# Side-chain swaps in a minibinder against a Deltaproteobacteria transcriptional repressor

The target is a transcriptional repressor from a Deltaproteobacteria bacterium.

Target sequence: MKAAHPETPRSSSARRTRQLDATYDVVQAAHDHPAAEQVHERVRRRLRRVSLGTVYRNLQKLAAEGRIRIVELGPRRTRFDGRLDEHEHFMCDACGSISDLPTNAGNLAGAAHLRRAGFGIDRHTLTFFGLCPACRRAHE

Starting minibinder sequence: EISDAYLAGLSQEDRLFALAMLSQERLFRKTKDPEERKQIRENIREYRDEEMKEPSKREVYAELKAAQ

In silico complex, binder last:
Amino acid sequence: MKAAHPETPRSSSARRTRQLDATYDVVQAAHDHPAAEQVHERVRRRLRRVSLGTVYRNLQKLAAEGRIRIVELGPRRTRFDGRLDEHEHFMCDACGSISDLPTNAGNLAGAAHLRRAGFGIDRHTLTFFGLCPACRRAHE
Amino acid sequence: EISDAYLAGLSQEDRLFALAMLSQERLFRKTKDPEERKQIRENIREYRDEEMKEPSKREVYAELKAAQ
């Protein structure tokens, strides 16, 4: 008799659910705005046999369902964020790190101005570029 | 190599495919271990073949190859 029940999927539906949940958990636990290949690598630490295509489809499915956000920070920088509220980013030119800003304070005055002028605002994007604290210290 | 302008003009889905292929090719080139290289090549093939069932992905793949 085998030891206590191993983590073995019972059906293709249960396997797909486990793979989707693992992908979600990886993005939720990440604070570094991972690229898709980084998500795949981290999911494989839990689900060794998960395919590249499965993780990429899961990321797209999670984003379409509004459970994660896709963050486009340039033509070669598609990243994933577990945070769902609208927020801004800082990108370090030296190391490529991406940070969440603590608030939307930078867009409030501009939005109020546009609304007073009669514009309807659907969405915005704001990204700051420069040196992160670690890279700034390295340049001191 | 493939231009930023071309990538920016793709749908998000097609861009993700392009970036995945570029990322996996880069990983393959940097990897020395024969068994890891074999696994990366298999991942690339399986992902490519599945995605290329869609015509837009076939076009993206052709452009990636042409830019090499």

All structures and outcomes described here are computed, and none rests on a binding measurement.

## 1. L22D

The swap L22D is predicted to be deleterious. Leu22, in the binder's second helix, only grazes target Arg76, and Asp22 makes no stable contact with the target. Although aspartate could in principle pair with arginine, no salt bridge appears. The swap may therefore bring the cost of shielding a charge from water, or of a poorer helix former, with nothing in return.

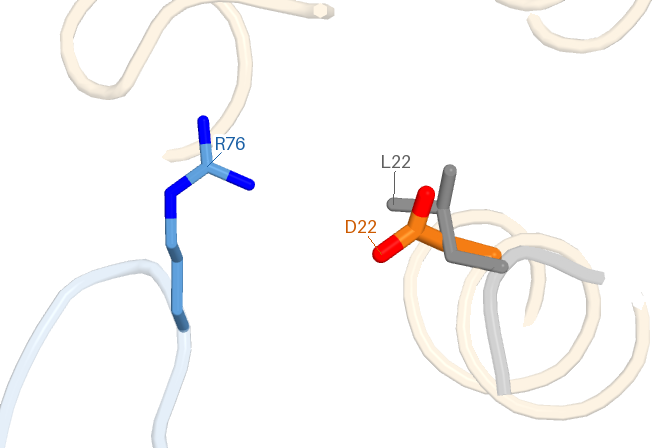
The L22D swap near target Arg76, with the old side chain in gray, the new one in orange and target residues in blue. Dashes in these pictures mark polar contacts in a single prediction; some don't hold up in repeat predictions, and the text doesn't count them.

## 2. E54Q

With E54Q, the modelled interface improves. Position 54 lies in a binder loop, where neither glutamate nor glutamine makes a lasting contact with the target. The swap removes a negative charge while preserving side-chain size, but the contacts do not explain the gain. This design becomes the parent sequence.

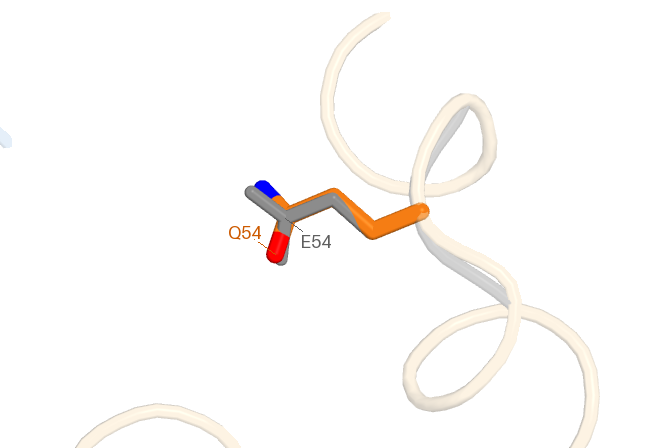
The E54Q swap, with no target residue near enough to be drawn.

## 3. D4G + L16V

The design D4G + L16V is predicted to bind far worse, and no reliable binding arrangement emerges. In the parent sequence, Asp4 of the first helix rests against target Pro75 and forms a salt bridge with Arg76, while Leu16 of the second helix lies against target Gln60 and Phe80. Glycine can supply neither charge nor side-chain packing, and valine has less reach than leucine. Both also favor helices less, so either swap could be responsible.

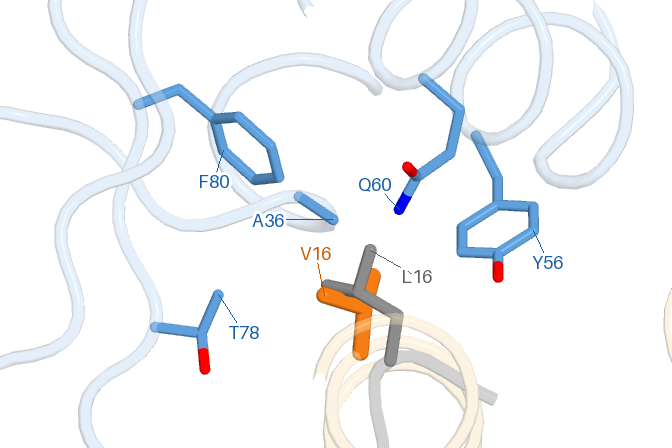
The L16V swap beside target Ala36, Tyr56, Gln60, Thr78 and Phe80.

## 4. L7G + Y47E

Combining L7G + Y47E is expected to reduce affinity sharply, leaving the binder's placement uncertain. Leu7, in the first helix, ordinarily leans on target Arg76, and Tyr47, in the third, covers target Leu52, Gly53 and Tyr56. One swap deletes a hydrophobic side chain, and the other brings a charge to a largely nonpolar patch. Lost packing is a plausible cause, though the two contributions cannot be separated.

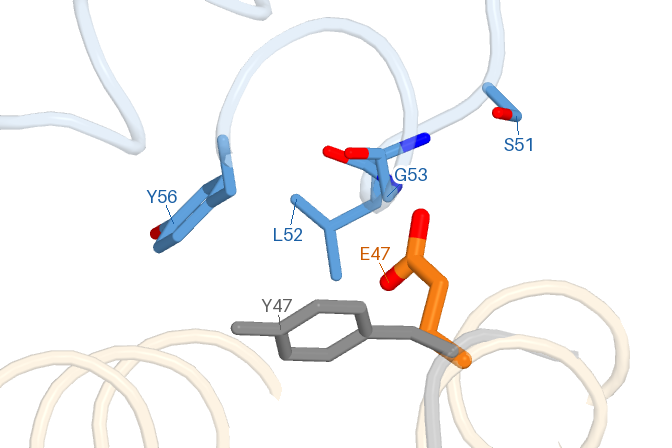
The Y47E swap, superposed on the parent's pose, with target Ser51, Leu52, Gly53 and Tyr56.

## 5. P34K + I44R

The pair P34K + I44R is predicted to be beneficial. Both positions belong to the binder's third helix, and neither engages the target consistently before or after the change. Two nonpolar residues give way to positively charged ones that suit helices, which might affect the binder's own fold or its overall charge. The contacts offer no explanation, and neither swap can be credited alone. Both join E54Q in the parent sequence.

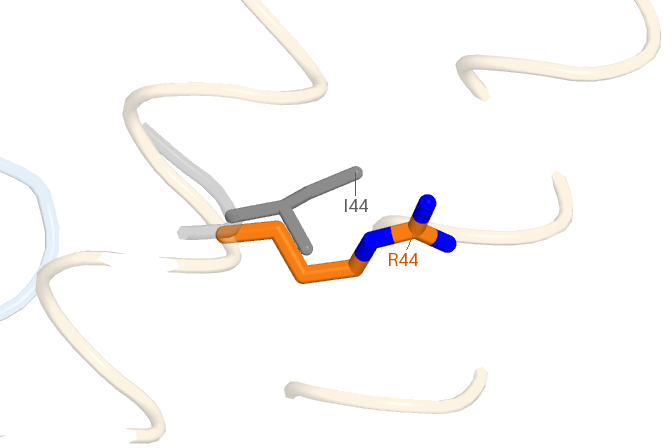
The I44R swap, with no target residue within drawing range.

## 6. A20M

The modelled interface deteriorates markedly with A20M. Ala20, in the second helix, sits against target Tyr56, and the longer methionine reaches Leu52 as well. Elsewhere, binder Ser23 gains a hydrogen bond to target Glu37, while binder Tyr47 loses its packing against target Leu52. The helix may need a small residue here to settle close to the target, so that the added hydrophobic contact comes at the price of crowding.

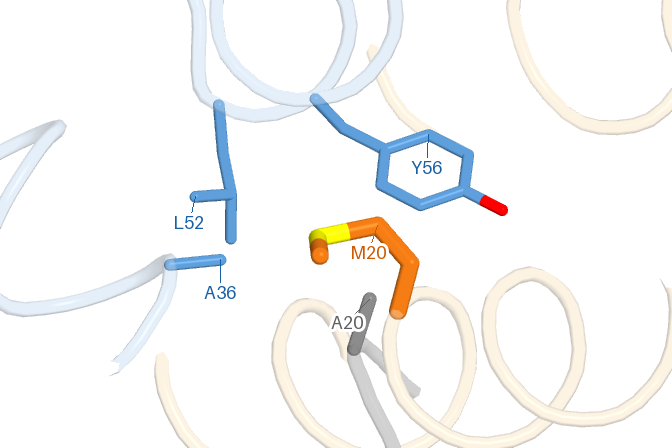
The A20M swap among target Ala36, Leu52 and Tyr56.

## 7. E13D

The design carrying E13D is predicted to bind much worse. Glu13, in the second helix, only brushes target Gln60, whereas Asp13 forms a hydrogen bond with it, so the contacts alone do not account for the loss. Aspartate keeps the charge but is shorter and less suited to a helix, and it may make the bond at some cost to local geometry.

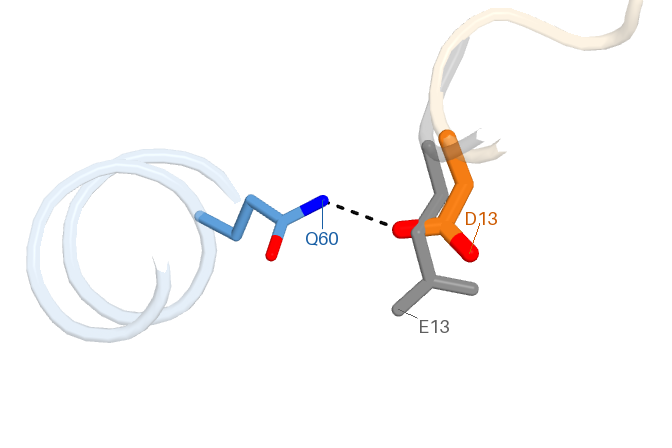
The E13D swap next to target Gln60.

## 8. L19N

L19N is expected to reduce affinity. Leu19, in the second helix, lies against target Arg76, while Asn19 instead hydrogen-bonds to the backbone of target Pro75. Binder Leu16 also loses contact with target Phe80. A hydrogen bond that replaces one with water often gains little, and this one apparently fails to repay the loss of a nonpolar, helix-favoring side chain.

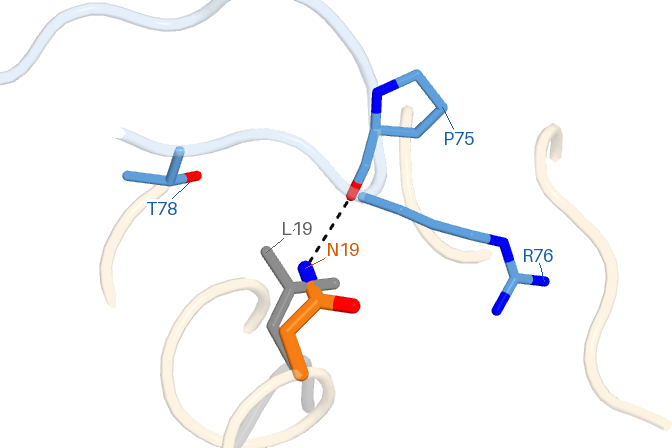
The L19N swap with target Pro75, Arg76 and Thr78.

## 9. D4R + A8L

The swaps D4R + A8L are predicted to be strongly deleterious, and the complex cannot be modelled with confidence. Both lie in the first helix. Arginine at position 4 replaces the salt-bridge partner of target Arg76 with a like charge, and leucine adds bulk where Ala8 only skims target Pro75. Repulsion and crowding are both plausible. Design 3 also gives up Asp4 and fares as badly, but neither design isolates that position.

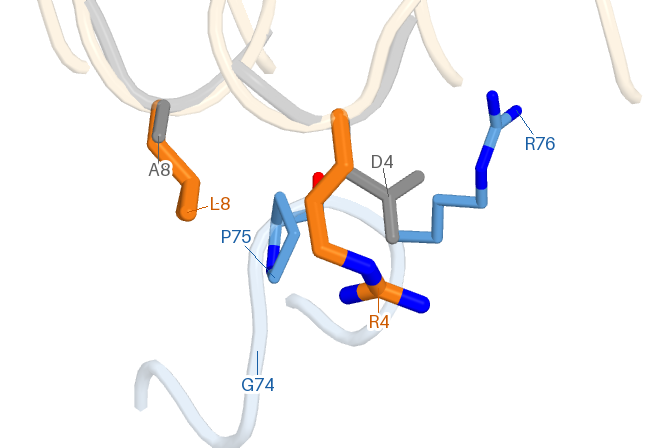
The D4R + A8L swaps, superposed on the parent's pose, with target Gly74, Pro75 and Arg76.

## 10. R15Y

With R15Y, the binder is predicted to bind worse. Arg15, in the second helix, forms a salt bridge with target Glu72 and packs against Pro75. Tyr15 instead lies against Glu72 and hydrogen-bonds to target Thr78 and the Arg76 backbone.

Other contacts shift too. Binder Glu13, Leu19 and Ser23 gain contacts with target Gln60, Tyr56 and Glu37, respectively. Binder Gln12 loses its hydrogen bond to Glu72, and binder Leu16 and Tyr47 part from target Phe80 and Leu52. Glu72 thus loses both its salt bridge and a hydrogen bond, which the new contacts seem unable to offset.

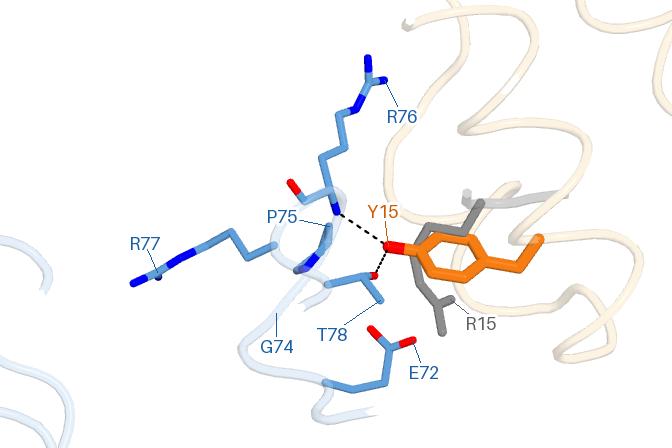
The R15Y swap beside target Glu72, Gly74, Pro75, Arg76, Arg77 and Thr78.

## 11. S3D + L19E

The modelled interface deteriorates with S3D + L19E. Position 3, in the binder's opening loop, remains in only marginal contact with target Arg76. Glu19 keeps leucine's packing against Arg76 and adds hydrogen bonds to the backbones of Arg76 and Thr78 and to the Thr78 side chain, while binder Arg15 loses contact with target Pro75. Partly burying a charge may cost more than these bonds return. That would agree with the poor showing of polar Asn19, although S3D could also contribute.

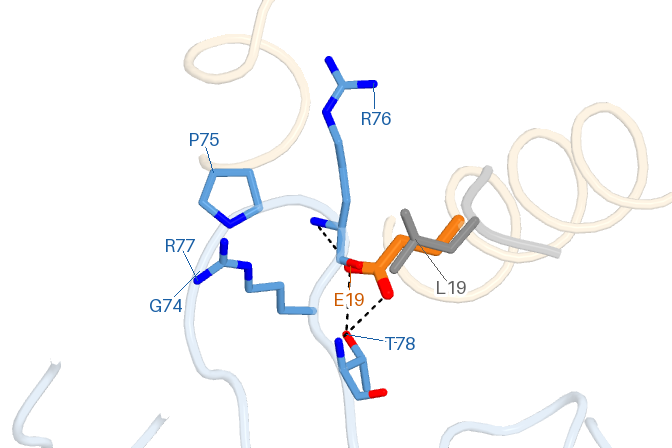
The L19E swap beside target Gly74, Pro75, Arg76, Arg77 and Thr78.

## 12. D14N

D14N is expected to enhance affinity. Neither residue at this second-helix position holds a contact with the target, but the surrounding interface adjusts. Binder Gln12 gains packing against target Glu72, and binder Ser23 now hydrogen-bonds to target Glu37 and rests on Tyr56. Binder Leu16, Leu19 and Tyr47 lose their contacts with target Phe80, Arg76 and Leu52, respectively.

Removing the charge may act indirectly, although several of the same shifts occur in designs that fare worse and cannot by themselves explain the gain. D14N is added to the parent sequence.

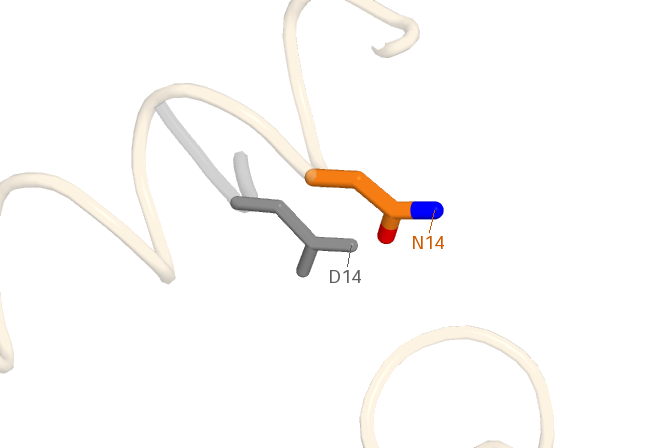
The D14N swap, with no target residue close enough to appear.

## 13. L7T

The swap L7T is predicted to be highly deleterious. Leu7 lies against target Arg76, whereas the shorter threonine touches Pro75 instead. Binder Ala8 also meets Pro75, and binder Leu19 gains contacts with target Tyr56 and Arg76, but binder Gln12 and Leu16 lose their packing against target Glu72 and Tyr56. Leucine's length and nonpolar surface probably suit the hydrocarbon stem of Arg76, a reading consistent with the glycine variant in design 4.

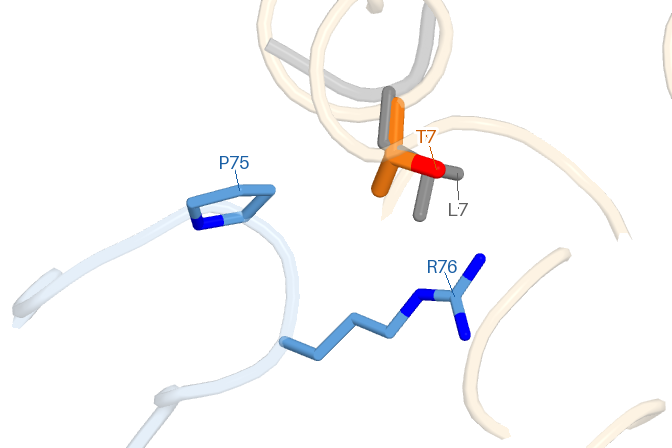
The L7T swap next to target Pro75 and Arg76.

## 14. Q24R

With Q24R, the modelled interface deteriorates substantially. Gln24, in the second helix, packs against target Leu52, while Arg24 makes only glancing contacts with target Ser51, Leu52, Gly53 and Thr54. Binder Leu19 gains contact with target Tyr56, and binder Gln12 loses its packing against target Glu72. The longer, charged side chain seems to fit poorly on a patch that has no acidic residue to pair with it.

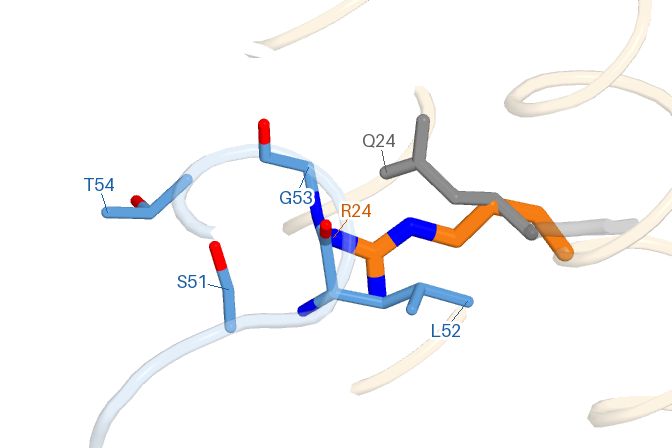
The Q24R swap beside target Ser51, Leu52, Gly53 and Thr54.

## 15. I2L

I2L is predicted to be neutral. In the binder's opening loop, both isoleucine and leucine form a backbone hydrogen bond to target Arg76. An interaction made through the main chain can reasonably survive an exchange between such similar side chains. The parent sequence keeps Ile2.

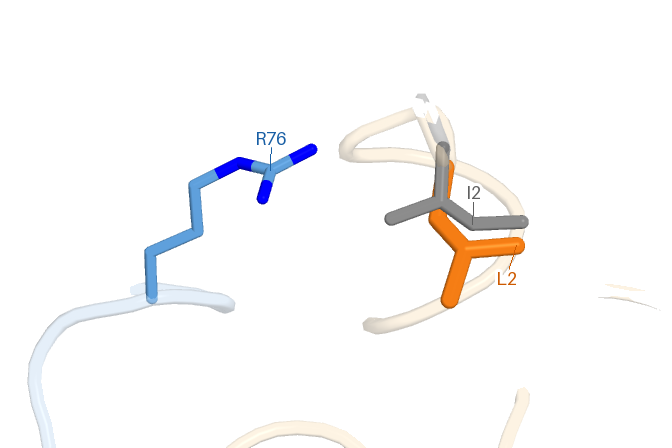
The I2L swap near target Arg76.

## 16. Q12D

The design with Q12D is predicted to bind about as well as the parent sequence. Gln12, in the second helix, packs against target Ile70 and Glu72 and hydrogen-bonds to the latter. Asp12 retains only the Ile70 contact and brings a like charge close to Glu72. The contacts do not explain this tolerance, though nearby binder Arg15 might soften the repulsion. The swap is not carried forward.

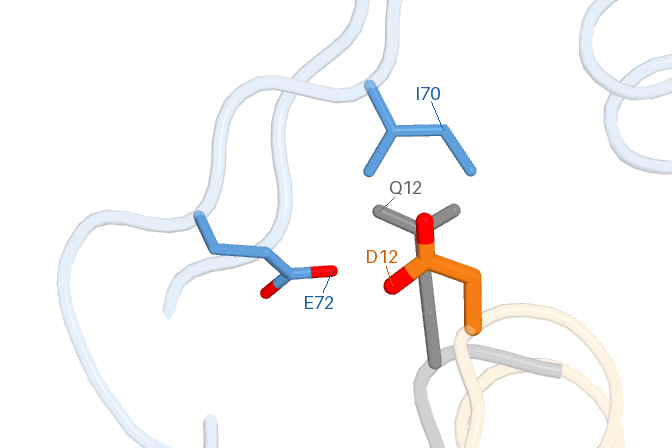
The Q12D swap beside target Ile70 and Glu72.

## 17. L7Q + Q24I

Together, L7Q + Q24I are expected to reduce affinity greatly, and no dependable model of the complex results. Glutamine puts a polar group where Leu7 rests on target Arg76, and isoleucine puts a branched side chain where Gln24 meets target Leu52. Single swaps at both positions already prove costly in designs 13 and 14, so either or both may contribute here.

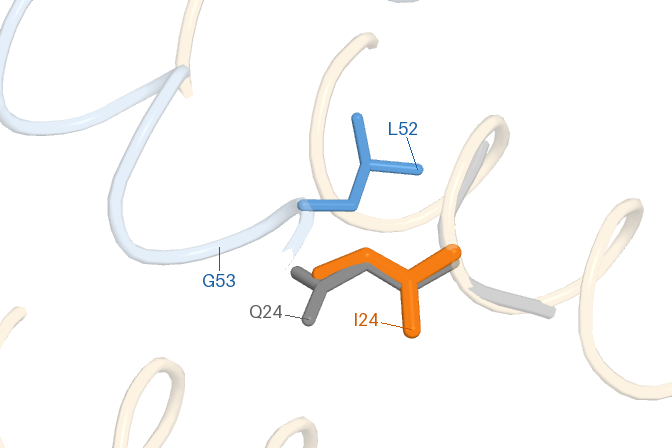
The Q24I swap, superposed on the parent's pose, with target Leu52 and Gly53.

## What the predictions favor

The best design is design 12, which carries D14N + P34K + I44R + E54Q. It is predicted to bind far better than the starting minibinder, and its interface is modelled with confidence.

Final sequence: EISDAYLAGLSQENRLFALAMLSQERLFRKTKDKEERKQIRENRREYRDEEMKQPSKREVYAELKAAQ

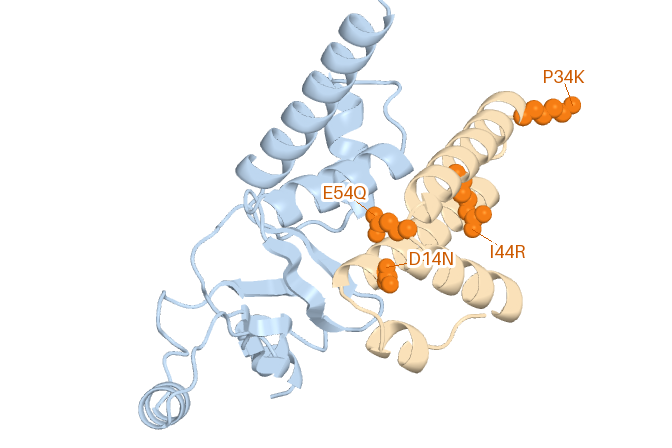
The final complex, with the target in pale blue, the binder in pale orange and side chains that differ from the start as orange spheres.

None of the retained swaps makes a steady target contact. The predictions favor preserving the binding face while making the binder's net charge more positive elsewhere, although charge is not established as the cause.

At the target's Pro75–Arg76 loop, they favor a long nonpolar side chain at binder position 7 and, less conclusively, an acid at position 4. Binder Glu1 adds another salt bridge to Arg76, and position 2 contributes its backbone. Target Glu72 appears to want the positive charge of Arg15, while position 12 accepts glutamine or aspartate.

Along the target's helical surface, the preferred binder residues are a small Ala20 against Tyr56, a neutral Gln24 against Leu52 and the longer acid, Glu13, at Gln60. Binder Leu16, on target Tyr56 and Gln60, and Tyr47, on target Gly53 and Arg57, also seem worth keeping, though each is changed only in a pair. Other final contacts are untested by swaps: binder Ser23 and Arg26 with target Glu37, Leu27 with Leu52, Asn43 with Ser51, and Glu51 with Arg57.

The predictions argue against added bulk at binder position 20, arginine at 24, and polar replacements for the leucines at 7, 19 and 22. New hydrogen bonds at positions 13, 15 and 19 all accompany worse predicted binding, so an extra polar contact is not reason enough to give up a side chain that already fits.